Designing a minibinder for DNA polymerase III subunit chi

The target is the chi subunit of DNA polymerase III, the enzyme that copies bacterial chromosomes, from an unclassified Oleiphilus. The site is mostly loops, bordered by helix and strand, and includes a tryptophan, a phenylalanine and several acidic residues.

Target sequence: MHKQTDIYISKGNAFSDLASIACRIAEKAIAANQTILFVCESDIDAKSLDELLWSYRESSFLPHQQSVSPSPSYPIAIASSQGANDPSFKATDTNICVYLGPTKLAEEPQMKRRMFIVRNDQKQLESARALFKQLKSNGEDINTHDLRR

The starting minibinder, 75 residues long: QPFKMPFKDFVEFMQRYYKKVKGEDMSSDEAKAILQSMAKEVKGDDEEEASEDEELSLAEQQAIFRLFKRAIKRQ

All structures and outcomes here are computed, and none has been checked by experiment.

At the start, the binder's N-terminal loop lies against target N33, helix 1 covers target W54, and helix 3 gathers around target F61. Each mutant is made from the best design so far, called the parent, and compared with it.

The first mutant combines P2A, F3Y and E12K. In the parent, P2 grazes target N33, F3 rests on target P75 and makes a backbone hydrogen bond to N33, and E12 brushes target Y74. Predicted affinity decreases. The mutant cannot be placed reliably on the target, so there are no contacts to explain why.

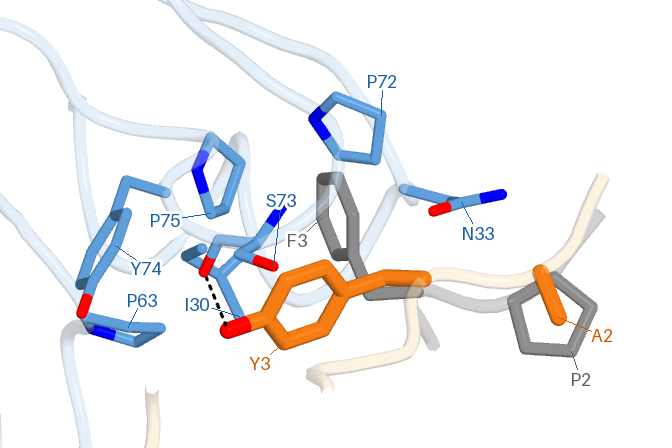
F3Y and P2A near target N33 and P75, with old side chains in gray, new ones in orange and target residues in blue. These views use one predicted model apiece and draw its polar contacts as dashes; the discussion ignores those that don't recur across predictions.

Next come L58I and K69H in helix 3. L58 sits against target I30 and F61, while K69 hydrogen bonds to the target backbone at R57, E58 and S60. The pair is predicted to be harmful. Again the binding geometry is uncertain. Histidine may lack lysine's reach, but neither mutation is tested alone.

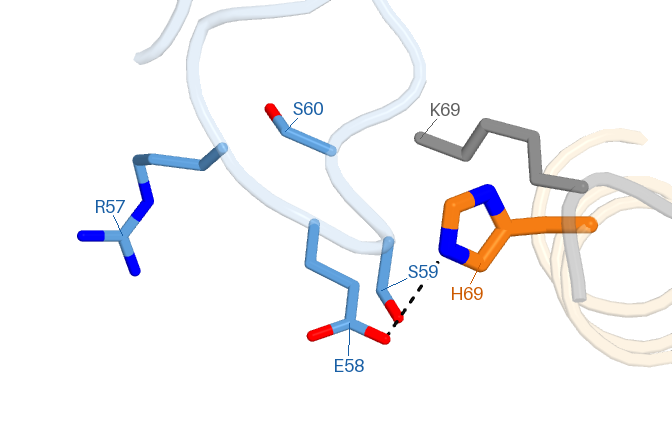
K69H beside target R57, E58, S59 and S60.

Another mutant pairs Q1S with F13L. The backbone of Q1 bonds to target N33, and F13, in helix 1, touches target W54, F61, P63 and Y74. Predicted affinity increases, and this becomes the parent. S1 hydrogen bonds to target N33, and L13 keeps target W54 and F61. Nearby, binder P2 settles on target N33, F3 reaches target T35, and K4 gains a backbone bond with target P72. A better seated N-terminus may explain the gain, though either mutation could be responsible.

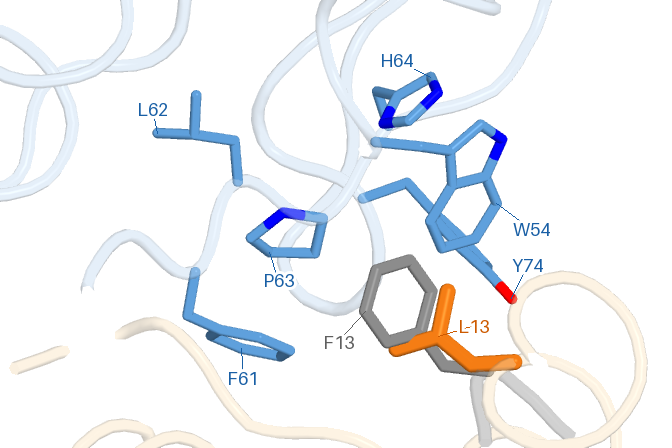
F13L among target W54, F61, P63 and Y74.

F3L changes a loop residue whose ring now nestles among target I30, N33, Q34, T35 and P75. It is expected to reduce affinity sharply. L3 packs against only P75, with a backbone bond to N33. Binder S1 loses its hydrogen bond, and K4 loses its backbone pairing with target P72 and S73. The broad ring probably anchors this whole segment in a way leucine cannot.

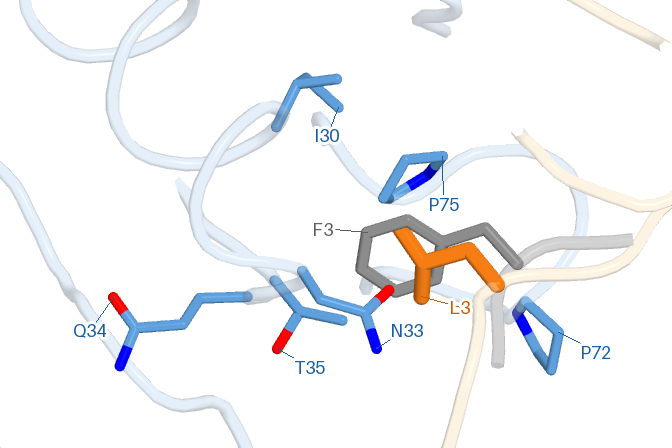
F3L with target I30, N33, Q34, T35, P72 and P75.

S1V replaces the serine that bonds to target N33 at the binder's tip. Predicted affinity decreases greatly. Valine makes no lasting contact, binder P2 leaves target N33, and K4 loses its pairing, while binder D9 moves onto target S73. The effect seems to spread along the chain.

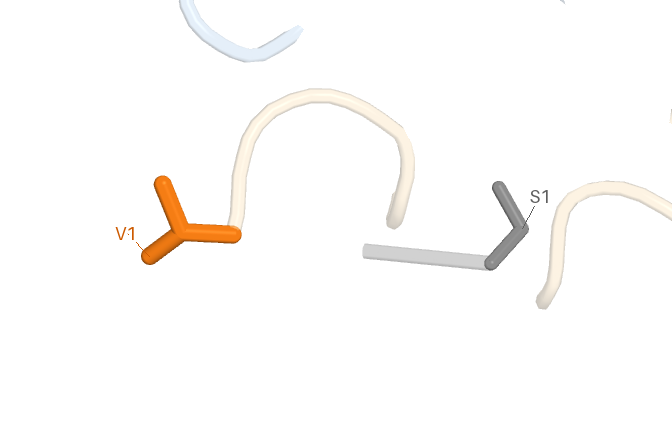
S1V, with the old binder laid onto the new pose.

With S1I, the same serine and its bond to target N33 give way to isoleucine. This is predicted to be very harmful. I1 only grazes N33, and the P2 contact and K4 pairing disappear again. A branched, nonpolar side chain apparently suits this polar spot poorly.

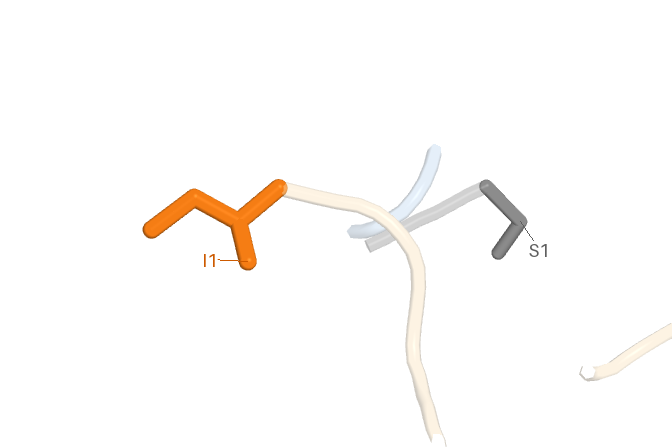
S1I, with the old binder overlaid on the new pose.

S1H offers target N33 a polar ring in place of the serine hydroxyl. Predicted affinity decreases, though less steeply. H1 finds no stable partner, and binder K4 loses its bonds to target P72 and S73. Being able to hydrogen bond does not seem sufficient here.

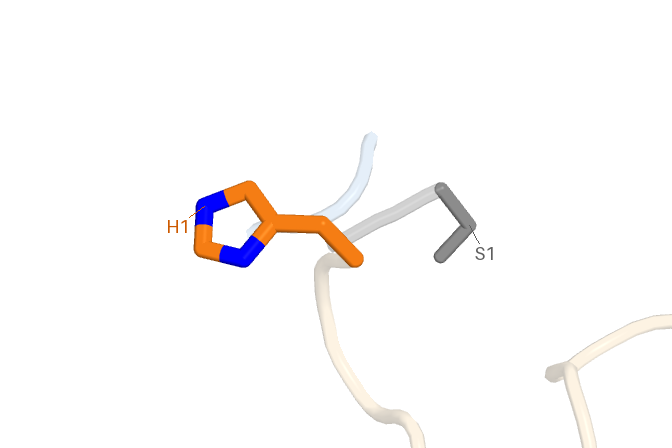
S1H, with the old binder superimposed on the new pose.

S1P puts proline where serine meets target N33. It is expected to reduce affinity. P1 just brushes N33, binder P2 loses its packing, and K4 comes unpaired. Valine, isoleucine, histidine and proline all share that last loss, suggesting that small serine helps the neighboring backbone lie against the target.

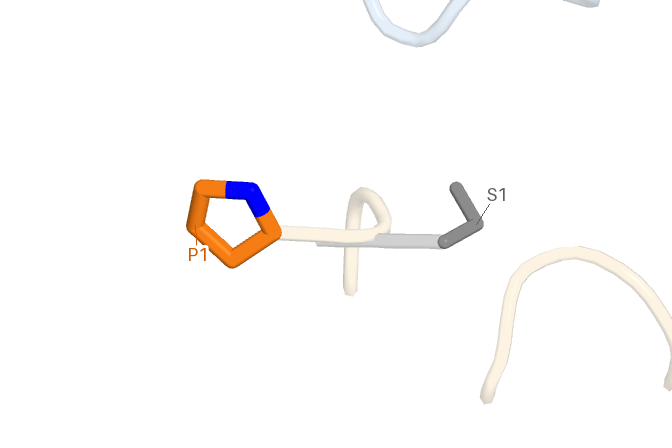
S1P, with the old binder placed over the new pose.

In helix 1, Y17F removes the hydroxyl from a ring that leans on target W54. The mutation is predicted to be harmless, and with no gain the parent stays. F17 keeps the same contact, so the ring probably does the work.

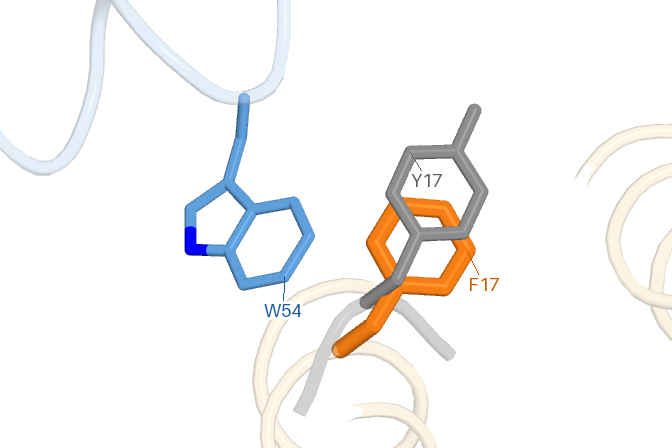
Y17F next to target W54.

One turn along, K20R changes a lysine that also lies against target W54. Predicted affinity increases, making this the new parent. R20 stays on W54, while binder L13 reaches target Y74, L58 reaches target P63, and Q62 bonds to the backbone of target S59. The S1 hydrogen bond is lost, as is a salt bridge from binder K73 to target E58. Arginine has no new partner, so the benefit may come from a small shift of the whole interface.

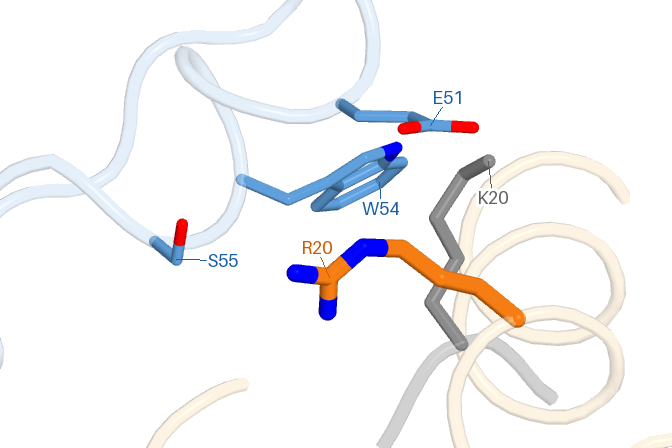
K20R near target E51, W54 and S55.

F65L alters a helix 3 residue that spans target W54 and F61. A large decrease in predicted affinity follows. L65 touches only F61, and binder Q62 loses its bond to target S59, although the S1 bond returns. Leucine is likely too small to bridge the two aromatic rings.

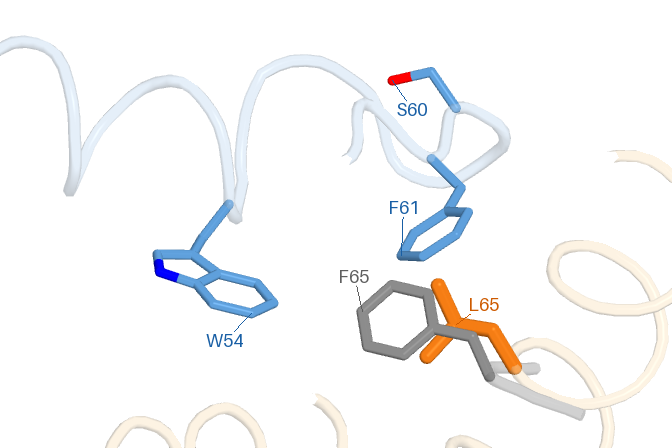
F65L with target W54, S60 and F61.

Y17D and L58A arrive together. Y17 rests on target W54, and L58 on target F61 and P63. The combination is expected to reduce affinity greatly. D17 still touches W54, but A58 has no steady contact, and binder R16 and F65 both lose their hold on W54. A gap in the hydrophobic packing and a charge beside tryptophan are both plausible costs, and this mutant cannot separate them.

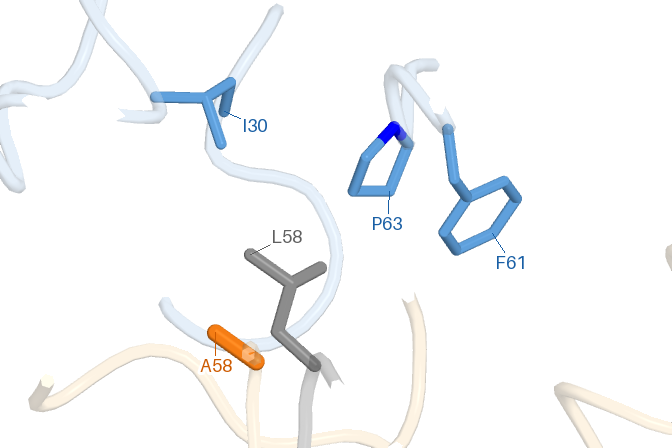
L58A near target I30, F61 and P63.

Y17F is now made in the parent carrying R20, where the tyrosine still lies on target W54. Predicted affinity is essentially unchanged, and the mutation is not kept. F17 holds the contact, while the S1 bond to target N33 returns and the Q62 bond to target S59 goes. The hydroxyl again looks dispensable.

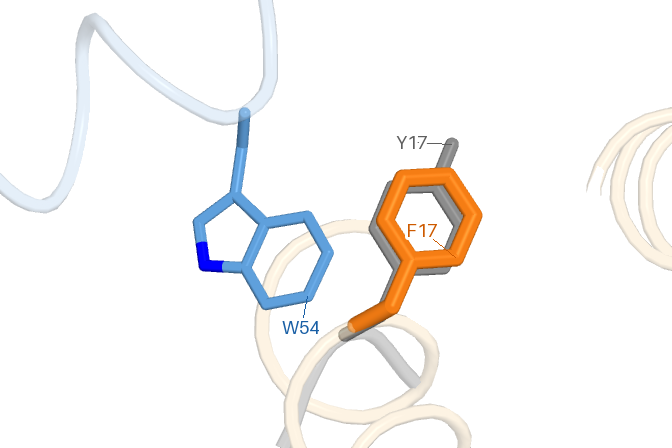
Y17F alongside target W54.

The next mutant carries S1Q and R16E. S1 only brushes target N33 in this parent. R16, in helix 1, forms a salt bridge with target D50, lies on target W54 and bonds to the backbone of target H64. The pair is predicted to be harmful. E16 keeps only the W54 contact and puts a negative charge near D50. Repulsion is a likely cause, but Q1, which grazes N33, may contribute, as binder P2 also loses its packing there.

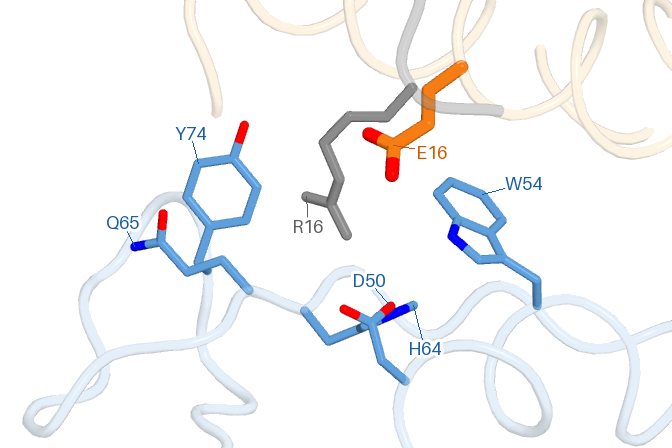
R16E among target D50, W54 and H64.

L58T places threonine where leucine covers target F61 and P63. Predicted affinity decreases sharply. T58 makes no lasting contact. Farther away, binder F3 leaves target P72 and K4 comes unpaired, while M5 gains target P63 and D9 gains target S73. Threonine, like alanine, is probably too short to reach this hydrophobic patch, letting the binder shift.

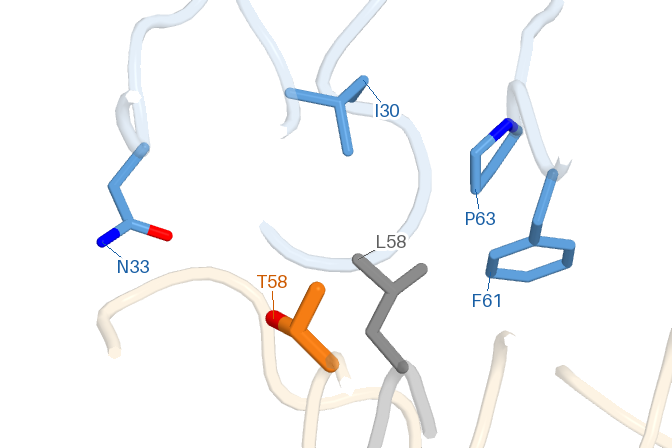
L58T with target I30, N33, F61 and P63.

L13A is combined with Q62D. L13 contacts target W54, F61 and Y74, while Q62, in helix 3, rests on target F61 and bonds to the backbone of target S59. Together they are expected to reduce affinity. A13 only skims W54 and Y74, and D62 bonds to the backbone of F61 instead. Binder L58 loses F61, and the salt bridges from R16 to target D50 and from K69 to target E58 vanish. Shorter side chains may loosen the center of the interface, though their shares are unknown.

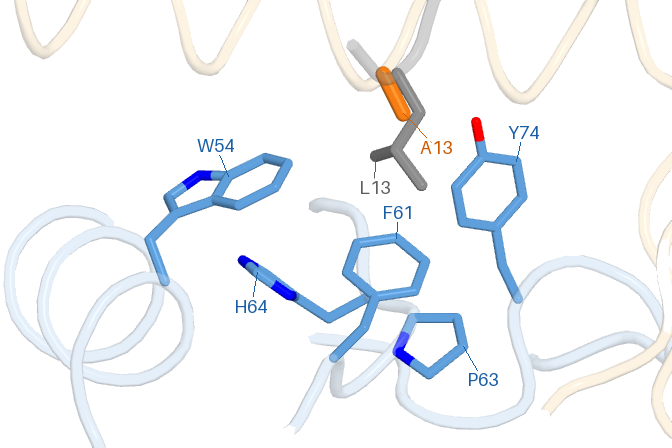
L13A among target W54, F61 and Y74.

Another mutant brings L13Y, R20L and R66Q. In the parent, L13 touches target W54, F61 and Y74, R20 lies on target W54, and R66, in helix 3, has no regular partner. The set is expected to enhance affinity and becomes the parent. Y13 keeps leucine's contacts, adds target P63 and H64, and hydrogen bonds to H64 and to the target backbone at L62 and H64. L20 lies against target E51 and W54, and Q66 bonds to the backbone of target E58. Tyrosine plausibly fills the pocket while satisfying its polar edge, but the gain belongs to the three mutations jointly.

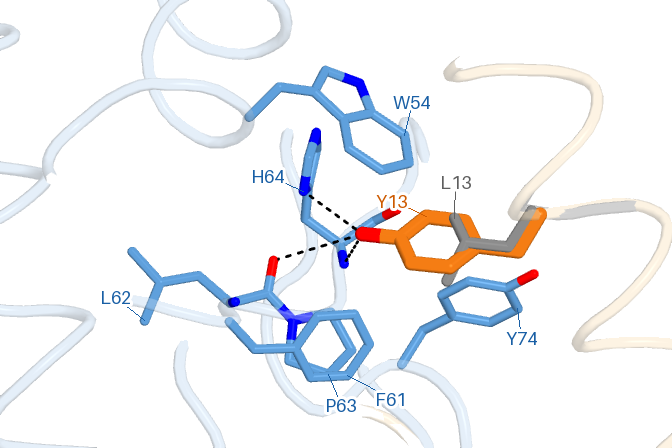
L13Y with target W54, F61, L62, P63, H64 and Y74.

D9L, R16K and Q62K follow. D9, in helix 1, grazes target Y74. R16 lies on target W54 and bonds to the backbone of target H64, and Q62 contacts target S59 and F61. The combination is predicted to be neutral, so the parent stays. L9 packs against Y74, K16 keeps W54 without the H64 bond, and K62 reproduces glutamine's contacts. Binder Y13 loses its bond to target L62, while S1 regains its bond to target N33. Small gains and losses may cancel.

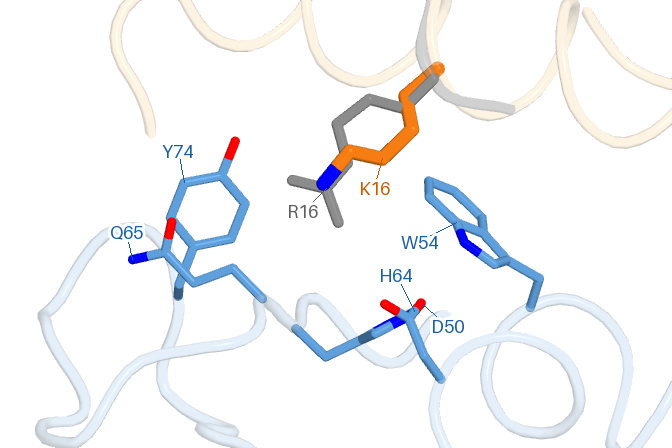
R16K near target D50, W54 and H64.

The best design is therefore the mutant that introduces L13Y, R20L and R66Q. It differs from the start by Q1S, F13Y, K20L and R66Q, its interface is modelled with confidence, and its predicted affinity is far higher.

Final sequence: SPFKMPFKDFVEYMQRYYKLVKGEDMSSDEAKAILQSMAKEVKGDDEEEASEDEELSLAEQQAIFQLFKRAIKRQ

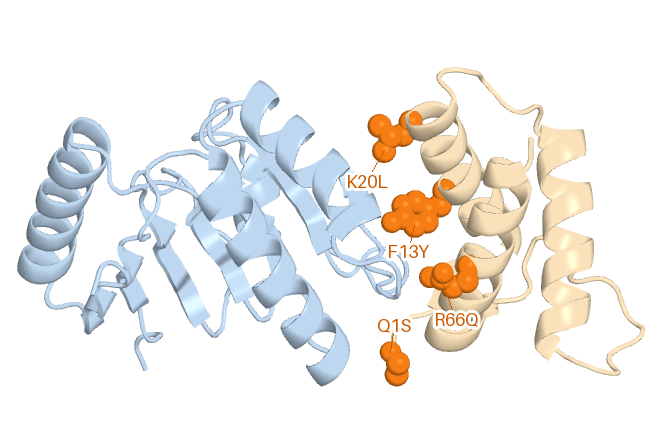
The final complex, with the target in pale blue, the binder in pale orange and side chains that differ from the start as orange spheres.

The predictions favor a binder that surrounds target W54 and F61 with large hydrophobic side chains. On the binder, that means phenylalanine at 65 to bridge both rings, leucine at 58 to cover target F61 and P63, and either tyrosine or phenylalanine at 17. Tyrosine at 13 adds packing and hydrogen bonds, although it is favored only as part of a set with L20 and Q66. At the N-terminus, the predictions favor phenylalanine at 3 and serine at 1, which seem to keep binder K4 paired with the target backbone at P72 and S73. Positive residues at binder 16 and 69 suit the acidic target residues D50 and E58, though the evidence comes from combined mutations.

The changes to avoid, by these predictions, are shrinking the rings at binder 3 or 65, shortening the side chain at 58, and putting a bulkier residue at 1, especially valine or isoleucine. Alanine at 13 and acidic residues at 16, 17 or 62 also deserve caution, since each appears in a double mutant with lower predicted affinity.